# Fitting a nanobody to a Paramecium glutaredoxin domain

A site that mixes hydrocarbon, exposed backbone and charged side chains poses a chemical problem: a binder must cover the nonpolar surface without leaving polar groups stranded from water. The target here, a glutaredoxin domain-containing protein from Paramecium, presents such a site across its C-terminal helices and a neighboring strand. All structures and binding effects described are computed predictions, and none is measured.

Target sequence: MQVLTPADLKSDKKVILYGATHCPYCSKAKALLTSLNVEFEYRGTDVSAQFEKEREALGKHLEYETIPMIFVNNQFIGGNSDLHELHEKGGLLPLLK

Starting nanobody: EVQLLESGGGEVQPGGSLRLSCAASGFAISDYIMSWYRQAPGKQREWVSIINSDGQTYYAESVKGRFTISRDNAKNTLYLQMSSLRAEDTAVYYCAKMDLYGSRLGPLQTELVWGQGTLVTVKP

This is the structural model for those sequences.
Amino acid sequence: MQVLTPADLKSDKKVILYGATHCPYCSKAKALLTSLNVEFEYRGTDVSAQFEKEREALGKHLEYETIPMIFVNNQFIGGNSDLHELHEKGGLLPLLK
Amino acid sequence: EVQLLESGGGEVQPGGSLRLSCAASGFAISDYIMSWYRQAPGKQREWVSIINSDGQTYYAESVKGRFTISRDNAKNTLYLQMSSLRAEDTAVYYCAKMDLYGSRLGPLQTELVWGQGTLVTVKP
Repeated sequence: MQVLTPADLKSDKKVILYGATHCPYCSKAKALLTSLNVEFEYRGTDVSAQFEKEREALGKHLEYETIPMIFVNNQFIGGNSDLHELHEKGGLLPLLK
Repeated sequence: EVQLLESGGGEVQPGGSLRLSCAASGFAISDYIMSWYRQAPGKQREWVSIINSDGQTYYAESVKGRFTISRDNAKNTLYLQMSSLRAEDTAVYYCAKMDLYGSRLGPLQTELVWGQGTLVTVKP
């Protein structure tokens, strides 16, 4: 299935994270999710041409061109700073229910 | 107009209990994520307890087992039962309504509406 918009995303995990090896903000985002015992599907754009194609298409749609790109239940959360801010405001865990 | 009116703060001894109330108007609390935050002197405001629209509750690690969030949908009122209070619980406590909504072009947006706060002081 082609991924062009967040609505196209499919996973058995509620969280999808597009990122890359040696990306510090990607590592920080994973660490937060892990510390909260939140399962996520990691989509490595540096090791999968398909995931990089998906990231590029999503980025064009969202006008957002950096990694990590983080989605919860098909909603675009943003990057690492947006994920941390959402958690600090108390919005992350209720979204995962 | 959305309003949140907190009450129930005061001074207590360590180990004591308080019950905070938040009367809401302008919206039904059952439709939103509702929460209690606190702000101690010199610190950032932080959430301590959350109840989402389906009634599931969440607690910050520092208050788990001591604080209980609840609501009465018929009275449109949010509560925080605090027990085993400690000096570090001294703070202004705020009731908050959270609205989360997506944008076609950007990250999920978080909007919070705050009450005026109620001061809780746990004596040394």

Numbering runs sequentially along each chain, without an antibody scheme. Initially, the binder's framework residues Tyr37 and Trp47 hydrogen-bond to the backbone of target Lys89 and His87, respectively. CDR1 and CDR2 cover target Pro94, while CDR3 reaches the strand around target Phe76. Each variant is made from the best design so far, the incumbent, and compared with it.

## CDR3 along the target strand

Variant 1, Y58W/P107N, has a negative predicted effect. In the starting design, CDR2 Tyr58 rests on target Leu93 and Pro94, and CDR3 Pro107 on target Phe76, Gly78 and Asp82. The variant cannot be placed reliably, so its contacts offer no explanation.

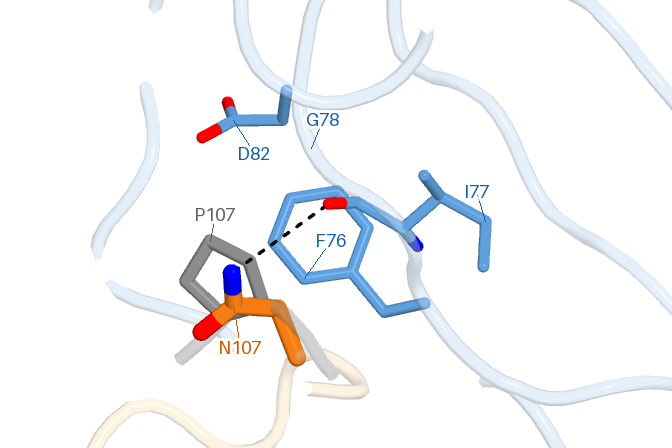
P107N beside target Phe76, Ile77, Gly78 and Asp82, with the old side chain gray, the new one orange and target residues blue. In every panel, a dashed line is a polar contact in that particular model; the text goes by what most predictions agree on, which may be fewer bonds.

For variant 2, M98L/P107K, the predicted effect is strongly positive, and it becomes the incumbent. Binder Lys107 keeps the proline's partners, adds target Ile77 and forms a salt bridge with Asp82. Also in CDR3, Leu98 lies against target Lys89, whereas methionine met Gly90 and Gly91. Lysine plausibly suits this spot because its hydrocarbon stem covers the strand while its charged tip reaches the acid, but neither replacement is tested alone.

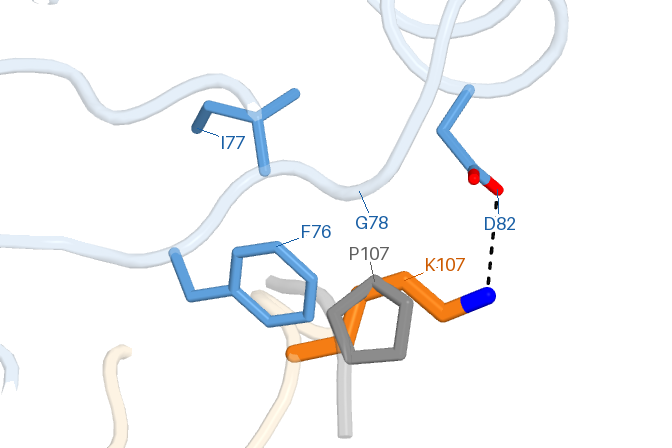
P107K with target Phe76, Ile77, Gly78 and Asp82.

Variant 3 carries D54E/L108Y, and its predicted effect is strongly negative. In the incumbent, CDR2 Asp54 pairs with target Lys97, while CDR3 Leu108 contacts target Gln75, Ile77 and Leu86 and makes a backbone hydrogen bond with Phe76. Both new side chains are larger, but without a dependable model of the complex, crowding remains a conjecture.

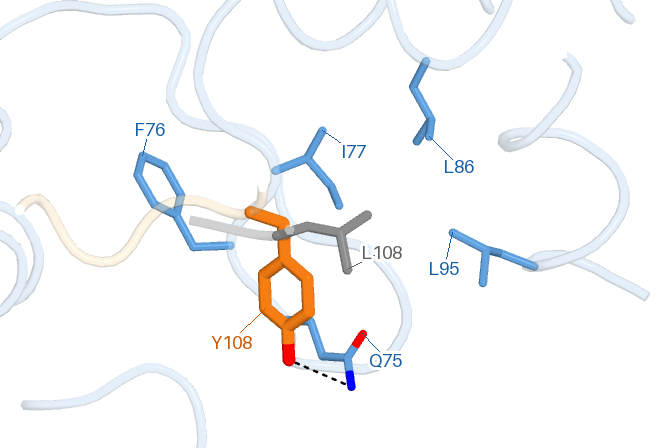
L108Y among target Gln75, Phe76, Ile77, Leu86 and Leu95.

G102M, variant 4, gives a positive predicted effect and is carried forward. This CDR3 position only grazes target Gln75, whether as glycine or methionine, so direct contact does not explain the gain. Small shifts elsewhere, such as binder Thr110 settling against target Lys89, may reflect an altered loop shape.

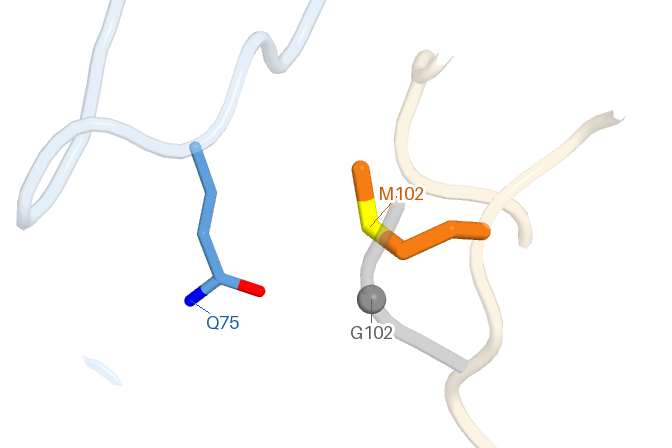
G102M near target Gln75.

## The rim, from target Glu63 to Lys97

The predicted effect of variant 5, N52V/L105W/G106M, is strongly negative. CDR2 Val52 and CDR3 Met106 make fuller contact than their predecessors with target Pro94 and Leu62, respectively, while Trp105 largely gives up leucine's contact with target Glu63. Added bulk or the loss of a flexible glycine may strain CDR3, though the contacts do not single out a cause.

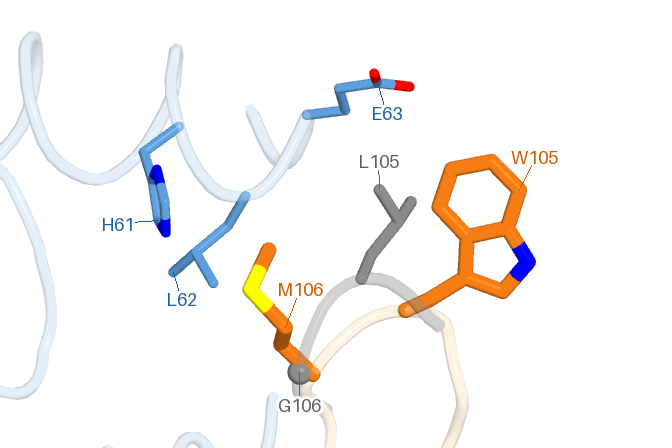
L105W/G106M beside target His61, Leu62 and Glu63.

Variant 6, A28T/N52D/L100M, has a positive predicted effect, and all three replacements pass into the incumbent. Binder Asn52 merely brushes target Pro94, but Asp52 sits against it and joins Asp54 in salt bridging to target Lys97. In CDR3, Met100 reaches target Leu95, whereas leucine only skims Leu86. Thr28 in CDR1 has no persistent contact. Charge pairing and added nonpolar contact are both reasonable sources of the gain.

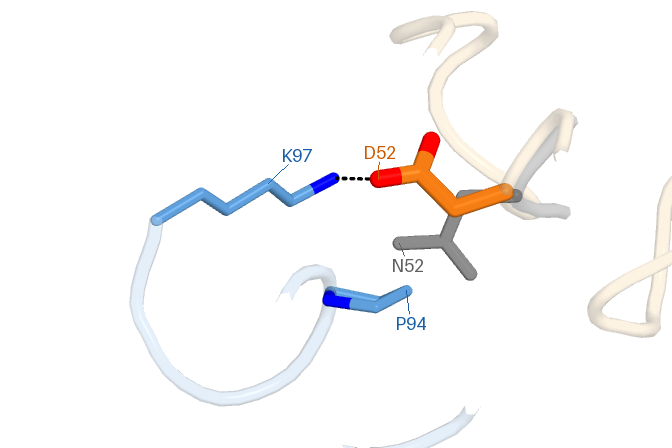
N52D with target Pro94 and Lys97.

## Around target Lys89 and Gly90

With E111D, variant 7, the predicted effect is neutral, and the incumbent stays. CDR3 Glu111 has only marginal contact with target Lys89, and the shorter aspartate has no regular partner. The extra reach of glutamate appears to contribute little.

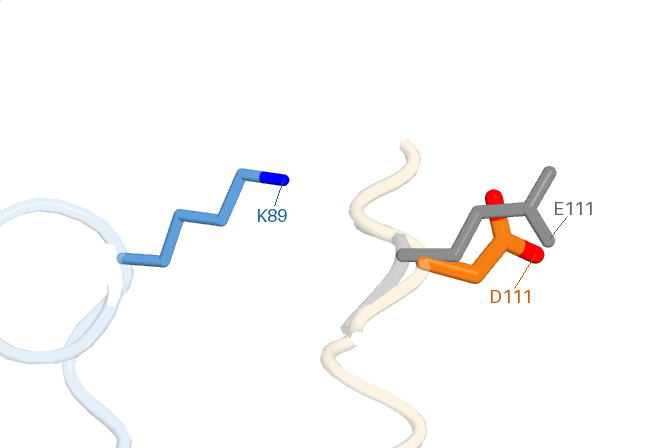
E111D near target Lys89.

Variant 8 combines I33V/I50Y/Q56D, with a negative predicted effect. CDR1 residue 33 shifts from target Pro94 to Gly90, CDR2 residue 50 stays on Gly90, and Asp56 gains a salt bridge to target Lys97. However, binder Tyr37 and Trp47 lose their hydrogen bonds to the backbone of target Lys89 and His87. Glycine allows close approach, so a bulky tyrosine over it may push the framework away.

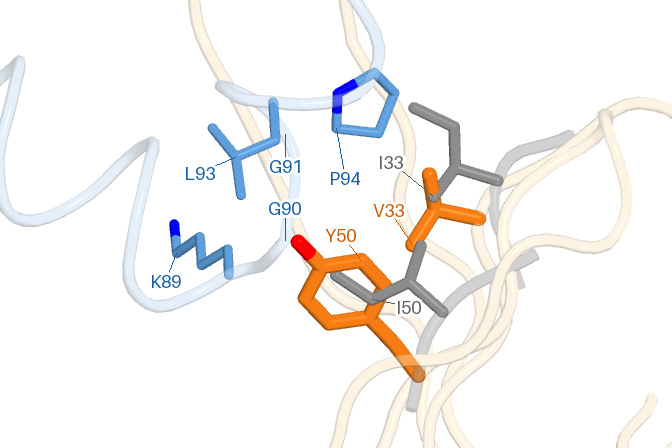
I33V/I50Y with target Lys89, Gly90, Gly91, Leu93 and Pro94.

## The span of CDR3 and its CDR2 neighbors

Variant 9, M102I/L105I, is neutral in predicted effect and is not retained. Binder Ile102 meets target Gln75 more fully than methionine does, and Ile105 adds target Leu62 to the existing Glu63 contact. More contact along this rim does not necessarily improve predicted binding.

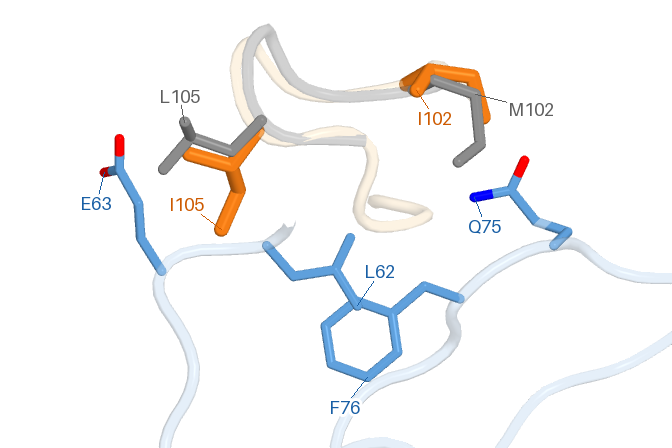
M102I/L105I beside target Leu62, Glu63, Gln75 and Phe76.

A strongly negative predicted effect follows from L98D alone, variant 10. Binder Leu98 lies against target Lys89, and with aspartate no trustworthy binding arrangement emerges. An acid near a lysine may look attractive, but this position probably meets the lysine's nonpolar portion. A carboxylate there would shed water without finding a compensating partner.

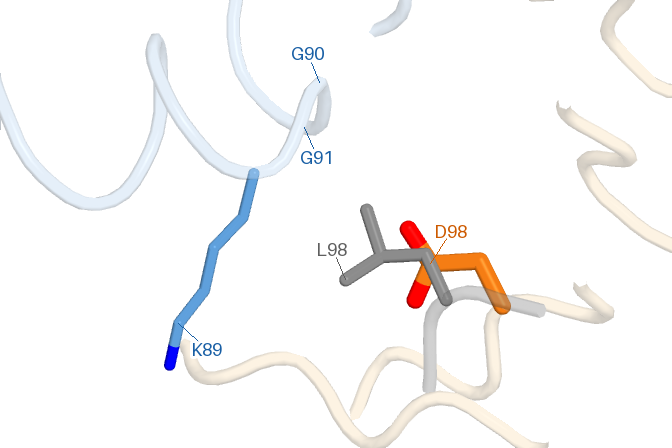
L98D with target Lys89, Gly90 and Gly91.

For variant 11, Y58E/T110S, the predicted effect is strongly negative. CDR3 Ser110 preserves threonine's hydrogen bonds to target Lys89. Binder Glu58, however, abandons the ring's contacts with target Leu93 and Pro94, and the framework bonds to the Lys89 and His87 backbone disappear. Loss of aromatic cover is the likelier cause, although it is not isolated.

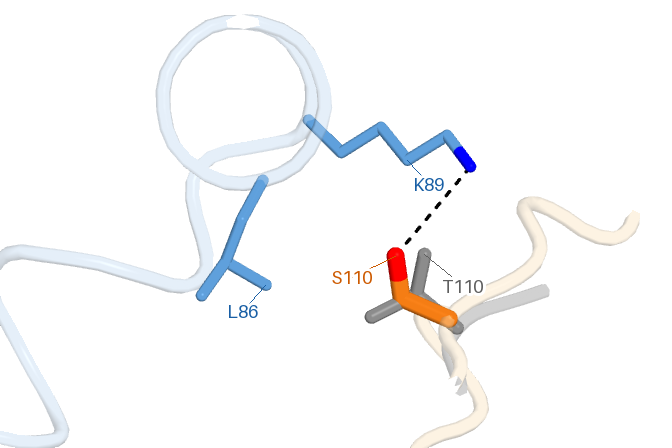
T110S beside target Leu86 and Lys89.

Variant 12 introduces G106L, whose predicted effect is negative. Binder Gly106 scarcely reaches target Leu62 and Phe76. Leucine contacts target His61 and Leu62, but its neighbor Leu105 loses target Glu63. The loop may need glycine's small size or backbone freedom to lie properly.

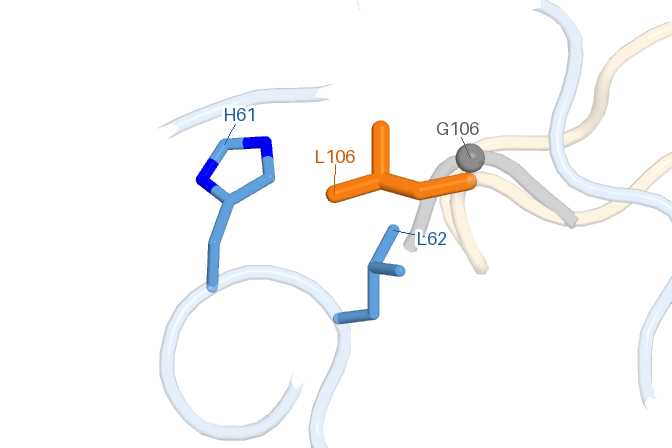
G106L with target His61 and Leu62.

I50T/L108Y, variant 13, has a strongly negative predicted effect. Binder Thr50 retains little of isoleucine's contact with target Gly90. Tyr108 keeps the backbone bond to target Phe76 and the contact with Ile77, but trades Leu86 for Gln75 and Leu95. Binder Trp47 also loses its bond to target His87 and its contact with Leu93. An underfilled position 50, an overfilled position 108, or both could be responsible.

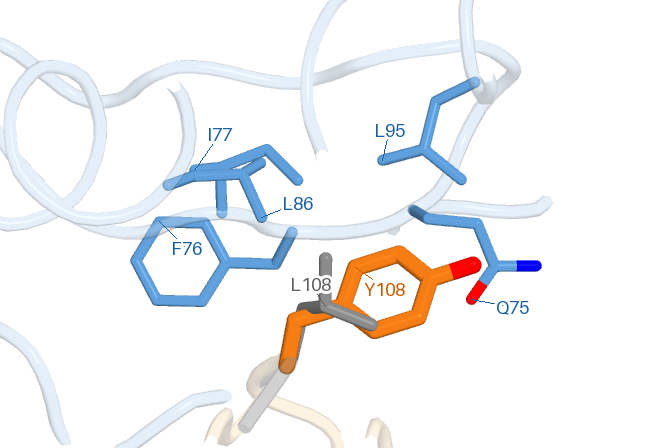
L108Y surrounded by target Gln75, Phe76, Ile77, Leu86 and Leu95.

## Nonpolar cover on the C-terminal helices

In variant 14, D52G/L98V/L112Y, the predicted effect is strongly negative. Glycine removes a binder carboxylate that pairs with target Lys97, and the other replacements alter CDR3 leucines that lie against target Lys89. The modelled complex is too uncertain to show new contacts or apportion the loss.

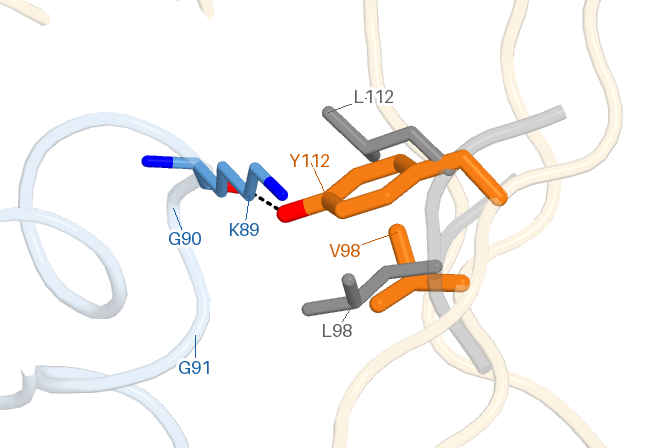
L98V/L112Y near target Lys89, Gly90 and Gly91.

Variant 15, Y58F, has an essentially neutral predicted effect, so tyrosine stays. Phenylalanine covers target Leu93 and Pro94 just as tyrosine does. Because only the hydroxyl is removed, the comparison suggests that the ring does the useful work.

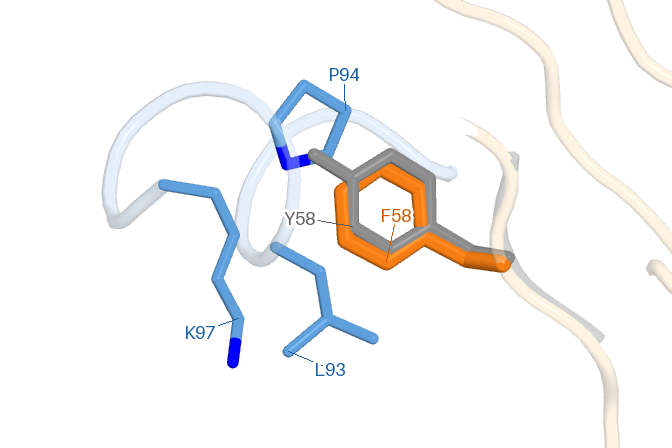
Y58F with target Leu93, Pro94 and Lys97.

The predicted effect of L108I/L112N, variant 16, is negative. Binder Ile108 holds the backbone bond to target Phe76 but exchanges Leu86 for Gln75, and polar Asn112 nearly loses leucine's contact with target Lys89. Binder Thr110 also gives up a hydrogen bond to that lysine. Both isoleucine and tyrosine at 108 miss Leu86, which suggests that leucine's shape matters, though neither is tested alone.

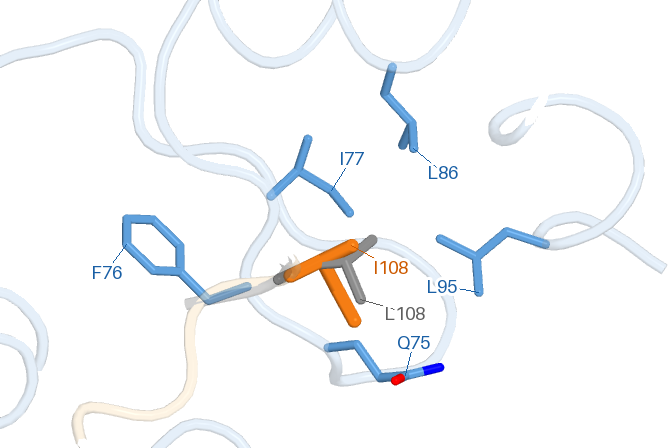
L108I among target Gln75, Phe76, Ile77, Leu86 and Leu95.

## The CDR1 and CDR2 face and the CDR3 tip

Variant 17, I50Y/Q56D/L105Y, yields a strongly negative predicted effect. Binder Tyr50 and Tyr105 keep their predecessors' contacts with target Gly90 and Glu63, and Asp56 pairs with target Lys97. The same framework hydrogen bonds vanish as in variant 8, which shares I50Y/Q56D. This recurrence implicates the shared pair and suggests that another salt bridge cannot repay a displaced framework.

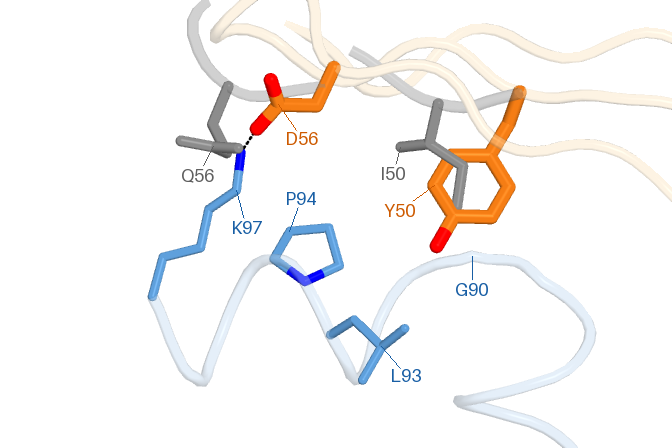
I50Y/Q56D with target Gly90, Leu93, Pro94 and Lys97.

For G106D/K107V, variant 18, the predicted effect is negative. Binder Asp106 gains a hydrogen bond to target His61. Val107 still touches target Phe76 but loses Ile77 and the salt bridge to Asp82. This fits a preference for lysine, although replacing Gly106 is unfavorable by itself in variant 12 and may contribute here.

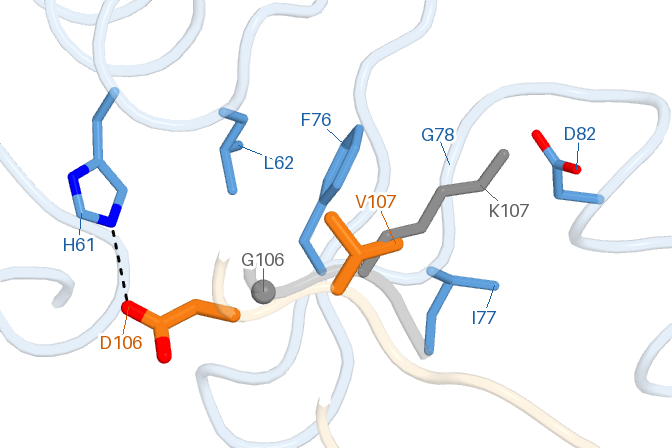
G106D/K107V beside target His61, Leu62, Phe76, Ile77, Gly78 and Asp82.

Variant 19, I33V/M102F/L105T, has a neutral predicted effect and leaves the incumbent in place. Binder Val33 stays on target Pro94, Phe102 settles against Gln75, and Thr105 keeps Glu63 while hydrogen-bonding to the Leu62 backbone. Binder Arg104 gains a salt bridge to target Glu63, but Leu98 and Lys107 lose contact with target Lys89 and Ile77, respectively. Gains at the rim may offset losses nearer the center.

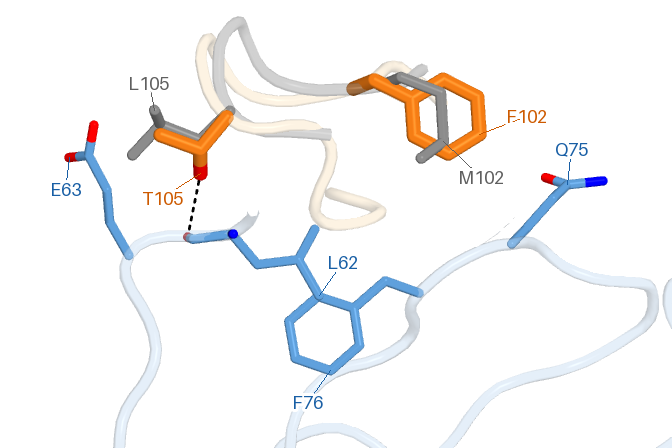
M102F/L105T with target Leu62, Glu63, Gln75 and Phe76.

## The whole interface

The best design is variant 6, which carries A28T/N52D/M98L/L100M/G102M/P107K relative to the start. Their combined predicted effect is strongly positive, and the interface is modelled with confidence.

Final nanobody: EVQLLESGGGEVQPGGSLRLSCAASGFTISDYIMSWYRQAPGKQREWVSIIDSDGQTYYAESVKGRFTISRDNAKNTLYLQMSSLRAEDTAVYYCAKLDMYMSRLGKLQTELVWGQGTLVTVKP

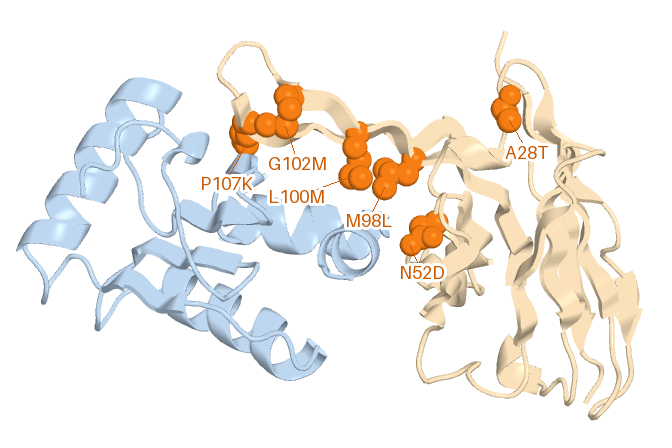
The final complex, with the target pale blue, the binder pale orange and side chains that differ from the start as orange spheres.

The predictions favor a binder that lies close against the target's C-terminal helices, with framework Tyr37 and Trp47 hydrogen-bonded to the backbone from His87 to Lys89. Around them, they favor moderately sized aliphatic side chains: binder Ile50 over target Gly90, Leu98 and Leu112 against Lys89, and Leu108 between Ile77 and Leu86, its backbone paired with Phe76. An aromatic ring at binder position 58, either tyrosine or phenylalanine, suits target Leu93 and Pro94.

Charge is favored where it reaches a partner without disturbing this core, as with binder Lys107 at target Asp82 and binder Asp52 and Asp54 at target Lys97. Binder position 102 prefers methionine to glycine and appears to accept other nonpolar side chains, while 106 is best left as glycine. The predictions argue against an acid at 98 and, less directly, against an acid at 58, tyrosine at 50 or 108, and any added rim contact that comes at the cost of the framework hydrogen bonds.